Designing an antibody Fv against coproporphyrinogen III oxidase

The starting design is an antibody Fv modelled against an acidic patch of helices and a loop on Flavobacterium coproporphyrinogen III oxidase.

Target sequence: MKIRFSENELNFLKSTLFKEKINLDLTLIKEEMTNISDDFADEIRDWALEKQQVVGFDENYELTKEGKILENIIDKLCN

Starting design: VH: QVQLKESGPGLVAPSQSLSITCTVSGFSLEYAGIHWVRQPPGKGLEWLGVIRHDGSTYYNSALMSRLSINRDNSKSQVFLKLNSLQTDDTAIYYCARVEKVRSRLTVYWGQGTLVTVSA VL: DIQMTQSPASLSASVGETVTITCRASENINNHVAWYQHKQGKSPQLLVYNANKLAEGVPSRFSGSGSGTQFSLKINSLQPEDFGSYYCQHLNKKSSTFGGGTKLEIK

This is the structural model for those sequences.
Amino acid sequence: MKIRFSENELNFLKSTLFKEKINLDLTLIKEEMTNISDDFADEIRDWALEKQQVVGFDENYELTKEGKILENIIDKLCN
Amino acid sequence: QVQLKESGPGLVAPSQSLSITCTVSGFSLEYAGIHWVRQPPGKGLEWLGVIRHDGSTYYNSALMSRLSINRDNSKSQVFLKLNSLQTDDTAIYYCARVEKVRSRLTVYWGQGTLVTVSA
Amino acid sequence: DIQMTQSPASLSASVGETVTITCRASENINNHVAWYQHKQGKSPQLLVYNANKLAEGVPSRFSGSGSGTQFSLKINSLQPEDFGSYYCQHLNKKSSTFGGGTKLEIK
């Protein structure tokens, strides 16, 4: 799988995923990623889906800045 | 694969306490809020309260003196307790989860459990 | 708590007619309104959220409108399966309020 993250998306992953998923090989996460296994991509996507439930929507279920970043990450990790 | 199921006592006497368990599957409670709603016979839906992903709770102000919501994340269970029961607490009790993904909102409901408060 | 005043309390209509149910919020809640159908013996079913967005699987003859304090649910070309009760809801992660409900009966 080949994936390209924006700078904002990569910074978000570094500030959140890297602190929460210490069992992943985080050296594989960089701006342009090639030869990523489907299982590795799925694990990040599943984390992002759960994270979006916590920070992705405000009290009124409106999309936050973090929610938009997470949406883009999720979309890039699907197919 | 998201499922919620209520389990309650069926029949309870007045002045006693009601305990209902909502057992969930297909998601983790640490990422989800669980709402409680009831419907008395012949009446409308009434929101009771919510326990949020971080364990914080909020209640309908009319019931908050008698109501508590707790959870056990390791058991995937949320608990509703209502004290000092009266006959007008007779209702079908539901637990529900609101989920939003890619701006699509979905509400998952349990099947409901009837609780009758009667002498 | 926010109050949701729903009208009418009951409504009779024939198959093929168009009906409108209204809901007024006690204060501005922007578009944070959901609508539900609730049939006897079933769990409530989401129809509309964010005032005008149709839930997945809901027929396009259902539509929601409004903002601020005034909201409506419209059912075009009423079908036999549409009878039951309907509720508006102010929905928030910390609170919720249902309207009093509308019982829709088919003539």

Numbering runs sequentially along each chain. Binder residues are marked VH or VL, and unmarked residues are the target's. Nothing here is measured in a lab: structures are predicted, and each effect is judged by a model's score for the interface.

VH Tyr31 and VH His53 rest on the helix carrying Val54, and VH Arg102 reaches Asp75. VH Val98, VH Lys100, VH Leu105 and VL Leu91 gather around Tyr61, while VL Asn92, VL Lys93 and VL Lys94 follow the loop around Glu59. Each step is compared with the parent sequence, the best design so far.

Step 1 makes VH Arg52Lys and VH Leu105Asn. The arginine forms a salt bridge with Glu59, and the leucine packs on Tyr61. Predicted affinity decreases, so the parent sequence stays. Neither new residue holds a steady contact, and several other hydrogen bonds to the loop disappear. A polar amide probably suits the Tyr61 ring less than leucine does, though either edit could be responsible.

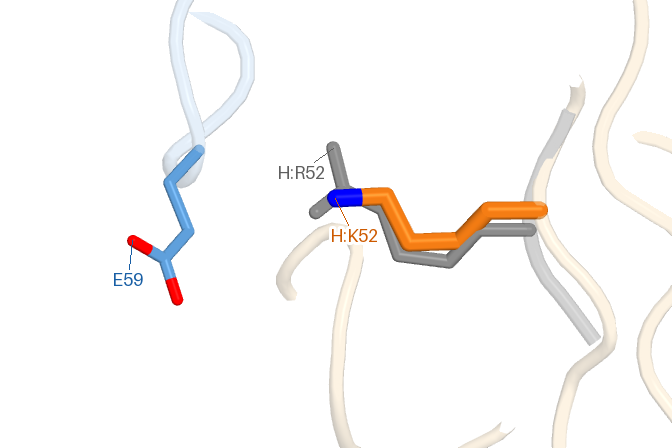
VH Arg52Lys beside Glu59, with the old side chain gray, the new one orange and the target blue. Dashes in these pictures mark polar contacts in a single prediction; only those that persist from model to model count as bonds in the text.

Step 2 pairs VH Glu30Thr with VH Arg102Phe. The glutamate only grazes Val54, while the arginine bridges to Asp75. The pair is predicted to strengthen binding, and both edits enter the parent sequence. The threonine remains peripheral, but the phenylalanine packs on Glu71, Ile74 and Asp75. Broader packing may repay the lost bridge, and removing a negative charge near an acidic target may also help.

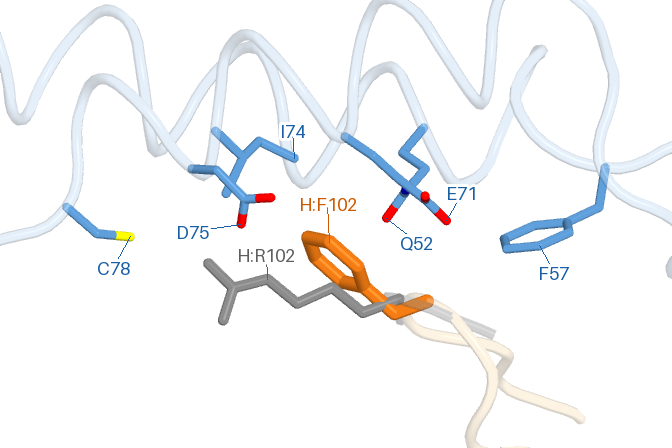
VH Arg102Phe with Glu71, Ile74 and Asp75.

Step 3 tries VH Val101Leu and VL Lys93Met. The valine brushes Gln52 and Gln53. The lysine lies along Phe57, Asp58, Glu59 and Tyr61, hydrogen bonding to the backbone of Phe57 and Glu59. Predicted affinity is essentially unchanged, and neither edit is kept. The leucine makes little contact. Methionine loses the Phe57 bond but retains the packing and the backbone pairing with Glu59, suggesting that a long, flexible chain matters more here than charge.

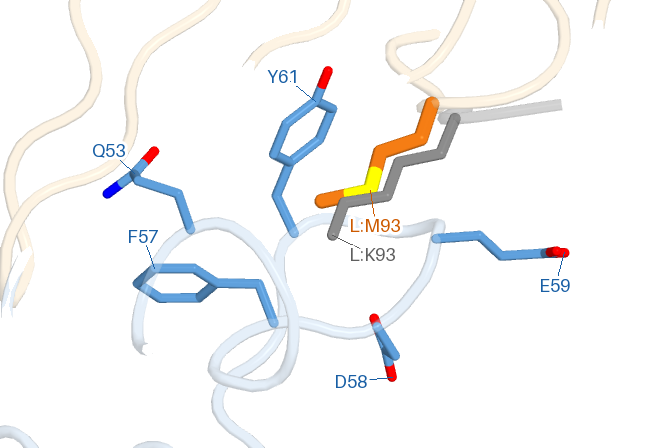
VL Lys93Met along Phe57, Asp58, Glu59 and Tyr61.

Step 4 combines VH Phe102Asn, at the ring resting on Glu71, Ile74 and Asp75, with VL Lys93Tyr, at the lysine lining the loop. The variant is inferior by the score and is dropped. Asparagine hardly reaches Glu71 or Asp75, and tyrosine gives up Phe57. These losses apparently outweigh gains elsewhere, including a hydrogen bond from VH His35 to Tyr61.

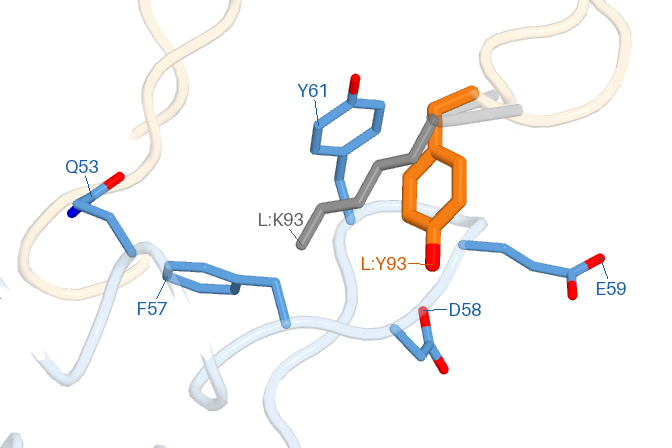
VL Lys93Tyr with Phe57, Asp58, Glu59 and Tyr61.

Step 5 introduces VH Ser103Asp and VL Asn31Lys. The serine has no steady contact, and the asparagine sits at the edge of Glu62. The change is computed to be favorable, and both edits carry forward. The lysine forms a salt bridge with Glu62 while the aspartate stays off the target, so the new charge pair is the likelier cause.

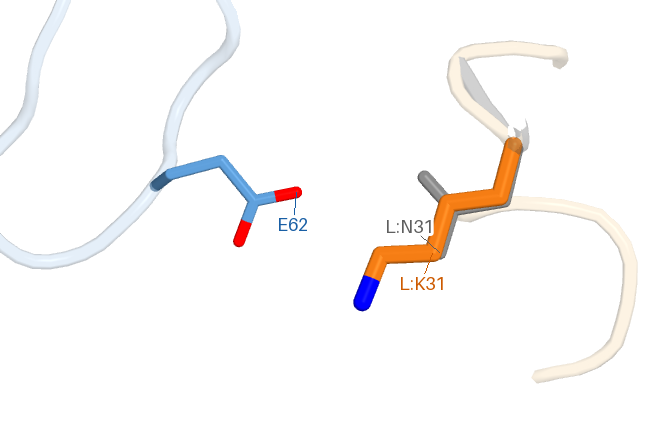
VL Asn31Lys beside Glu62.

Step 6 makes VH Glu99Arg and VH Phe102Arg. The glutamate just touches Gln53, and the phenylalanine packs on the helix bearing Asp75. Together they are predicted to stabilize the complex, giving a new parent sequence. VH Arg99 bridges to Glu50 and packs on Gln53. VH Arg102 regains Asp75, packs on Glu71 and bonds to its backbone, and VH Tyr31 gains a hydrogen bond to Glu20. Reversing the charge near Glu50 plausibly turns repulsion into attraction. Since the edits come together, this does not show that arginine beats phenylalanine at VH 102.

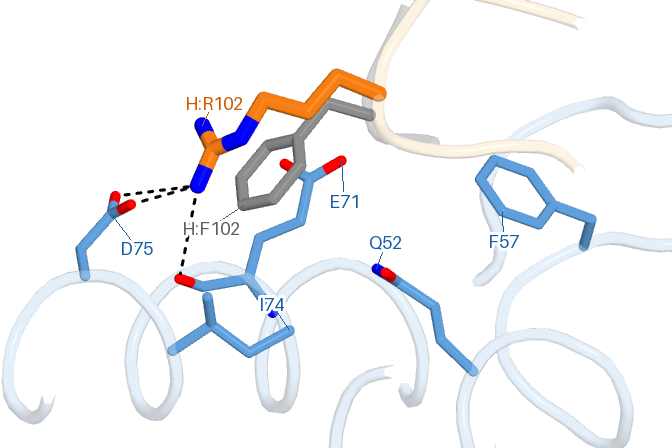
VH Phe102Arg with Glu71, Ile74 and Asp75.

Step 7 tests VH Arg99Lys and VL Leu91Trp. The arginine engages Glu50 and Gln53, and the leucine lies against Tyr61. Predicted affinity decreases sharply, and the variant is set aside. Lysine fails to hold Glu50, and a bridge the parent makes from VH Arg97 to Glu50 goes too, so positive charge alone seems insufficient. Tryptophan still packs on Tyr61, but its bulk may disturb VL Asn92, which loses its hydrogen bonds to the loop.

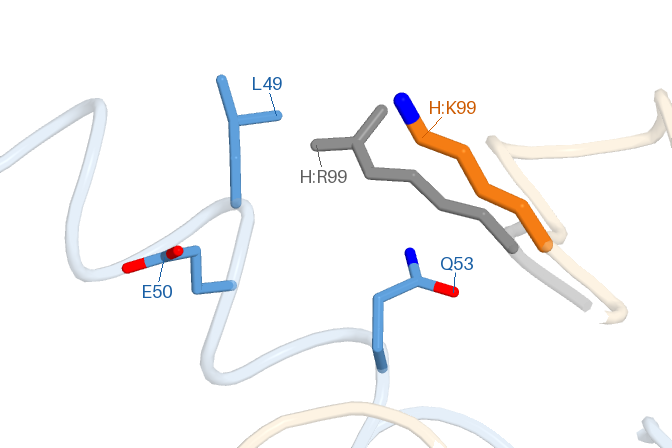
VH Arg99Lys with Leu49, Glu50 and Gln53.

Step 8 brings in VH Ser56Asn, at a position with no steady contact, and VL His32Tyr, where histidine packs on Asn60. The result is level by the score, and the parent sequence stands. The asparagine makes no steady contact either. Tyrosine keeps Asn60 and adds packing and a hydrogen bond with Glu62, but VH Lys100 stops packing on Tyr61, perhaps cancelling the gain.

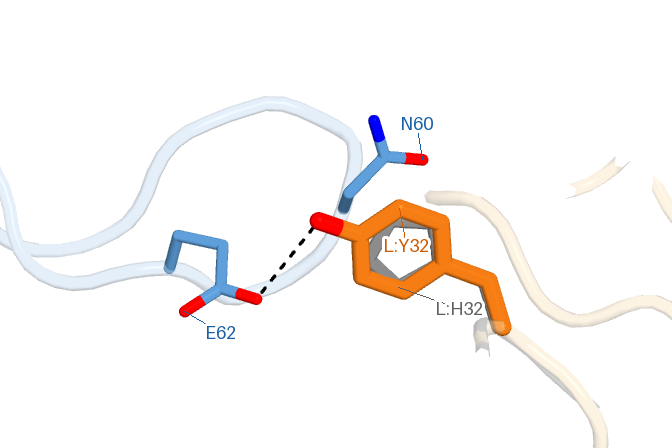
VL His32Tyr with Asn60 and Glu62.

Step 9 applies VH Arg99Asn and VH Arg102Lys, replacing the partners of Glu50 and Asp75. This is predicted to weaken binding and is not retained. Lysine preserves the Asp75 bridge and Glu71 packing, though not the backbone bond. The short, neutral asparagine loses Glu50, as does VH Arg97, which looks like the greater cost.

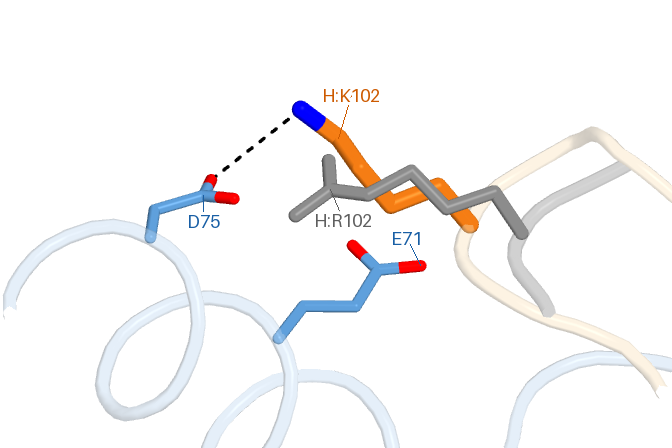
VH Arg102Lys with Glu71 and Asp75.

Step 10 joins VH Arg52Leu to VL His32Tyr. In this parent the arginine only skims Glu59, and the histidine rests on Asn60. Predicted affinity holds about steady, so the parent sequence remains. Leucine has no lasting contact, and tyrosine again gains Glu62 while VH Lys100 loses its Tyr61 packing. Since the tyrosine behaves as in step 8, VH Arg52 appears dispensable in this background.

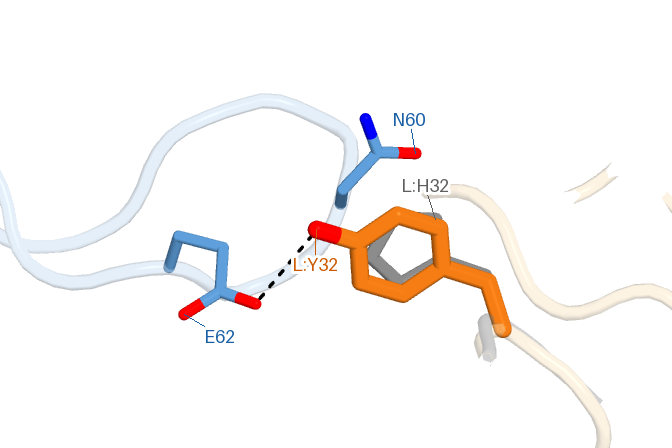
VL His32Tyr next to Asn60 and Glu62.

Step 11 makes VH Gly33Pro, at a glycine with no steady contact, and VH Arg99Glu, at the arginine on Glu50 and Gln53. The edits are computed to be unfavorable and are discarded. Proline adds no contact. Both bridges to Glu50 vanish, as expected from charge repulsion, and VH Tyr31 loses Glu20 and Lys51. A restored bridge from VH Arg52 to Glu59 does not appear to compensate.

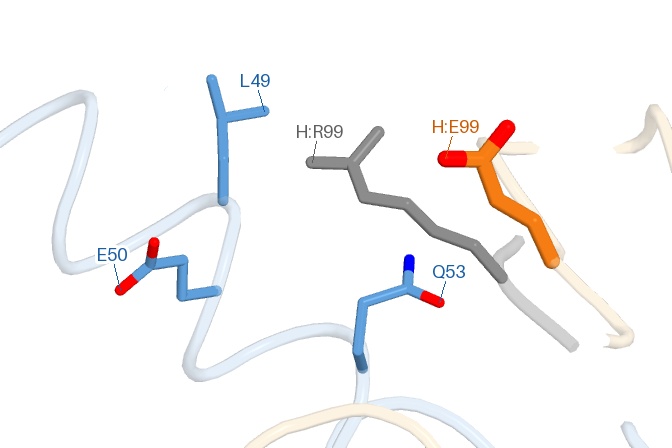
VH Arg99Glu with Leu49, Glu50 and Gln53.

Step 12 tries VL Asn50Thr and VL His90Leu, whose original residues lightly touch Glu62 and Asn60, respectively. The effect is computed to be neutral, and neither is adopted. The new side chains have no steady contacts, and a little packing is lost elsewhere. Both positions seem marginal to the interface.

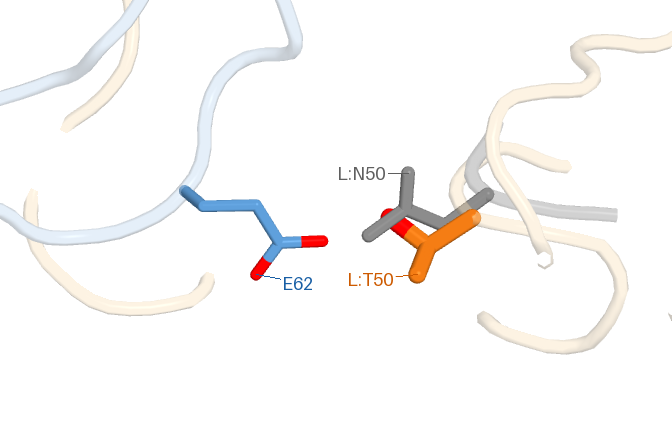
VL Asn50Thr near Glu62.

Step 13 replaces two lysines through VH Lys100Met and VL Lys93Thr. Both pack on Phe57 and Tyr61. The VH side chain also bonds to the Tyr61 backbone, and the VL one to the backbone of Gln53 and Phe57. The pair is predicted to destabilize the complex greatly and is rejected. Methionine keeps the packing but cannot donate the Tyr61 bond. Threonine holds Glu59 and Tyr61 but falls short of Gln53, Phe57 and Asp58. Lost bonding and lost reach may both contribute.

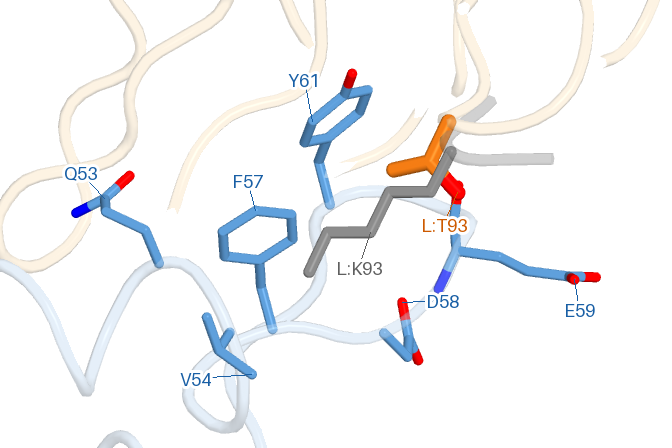
VL Lys93Thr with Gln53, Phe57, Asp58, Glu59 and Tyr61.

Step 14 makes VH Lys100Arg and VH Leu105Ile, both at residues that pack on Tyr61. The variant is far inferior by the score, and the parent sequence stays. Arginine retains the hydrogen bonds but no longer packs on Tyr61, while isoleucine still does. The contacts do not explain so large a drop, because that packing is also lost in neutral steps. The site may be sensitive to side-chain shape.

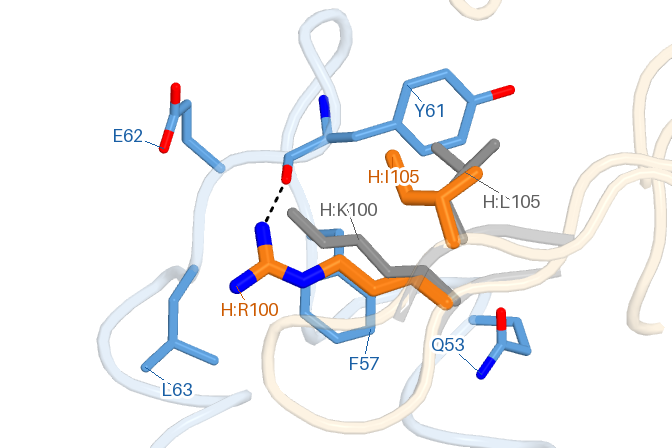
VH Lys100Arg and VH Leu105Ile with Gln53, Phe57 and Tyr61.

Step 15 combines VH Arg97Leu and VH Arg102Gly. The first arginine bridges to Glu50, and the second holds Glu71 and Asp75. Predicted binding weakens greatly, and the edits are dropped. Leucine has no steady contact, glycine makes only glancing ones, and the Fv shifts, with VH Arg99 also losing Glu50. The arginines probably help fix the binder's position on the helices.

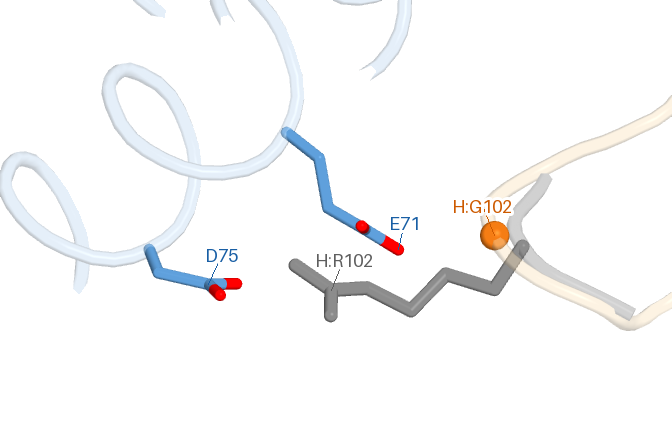
VH Arg102Gly with Glu71 and Asp75.

Step 16 pairs VH Arg99Asp with VL Asn92Gly. The arginine binds Glu50, and the asparagine hydrogen bonds to Asn60 and the Glu59 backbone. Predicted affinity decreases steeply, and the parent sequence is kept. The model cannot place this variant with confidence, so no new contacts can be read. Repulsion at Glu50 and lost bonds to the loop are plausible causes.

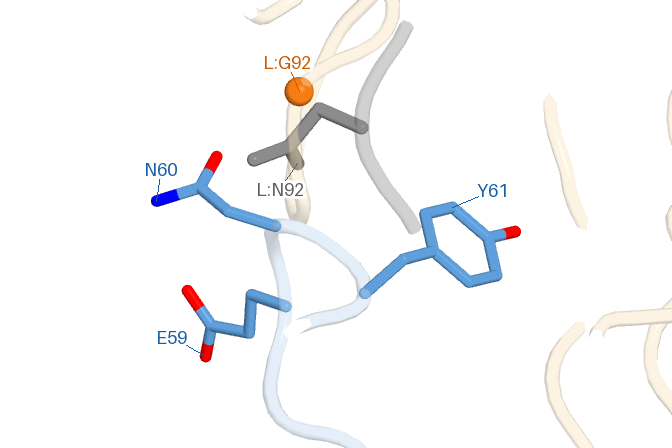
VL Asn92Gly laid onto the parent's pose, with Glu59, Asn60 and Tyr61.

The best design is the one from step 6, far superior to the start by the score and with a confidently predicted interface. It carries VH Glu30Thr, VH Glu99Arg, VH Ser103Asp and VL Asn31Lys, with VH 102 back to arginine.

Final design: VH: QVQLKESGPGLVAPSQSLSITCTVSGFSLTYAGIHWVRQPPGKGLEWLGVIRHDGSTYYNSALMSRLSINRDNSKSQVFLKLNSLQTDDTAIYYCARVRKVRDRLTVYWGQGTLVTVSA VL: DIQMTQSPASLSASVGETVTITCRASENINKHVAWYQHKQGKSPQLLVYNANKLAEGVPSRFSGSGSGTQFSLKINSLQPEDFGSYYCQHLNKKSSTFGGGTKLEIK

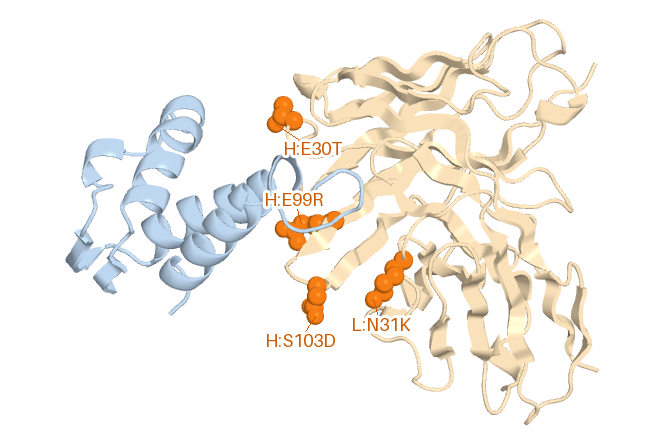
The final complex, with the target pale blue, the binder pale orange and side chains that differ from the start as orange spheres.

The predictions favor a binder that meets this target's acidic helices with arginine. VH Arg97 and VH Arg99 share Glu50, and every variant that replaces either fares worse, although always alongside another edit. VH 102 appears to need a large side chain against Glu71 and Asp75, with arginine or phenylalanine preferred to asparagine or glycine. VH Tyr31 and VH His53 add ring packing on Val54.

At the loop, the predictions favor surrounding Tyr61 with VH Val98, VH Leu105, VL Leu91 and VH Lys100, whose chain packs while its amine bonds to the backbone. VL Asn92 supplies hydrogen bonds, VL Lys94 pairs with Glu59, and VL 93 suits a long, flexible lysine or methionine. Lysine at VL 31 may help near Glu62, though its bridge is not steady in the final model. The changes to avoid are acidic residues facing Glu50, shortened side chains at these anchors, and reshaping of the residues around Tyr61, even by substitutions that look conservative.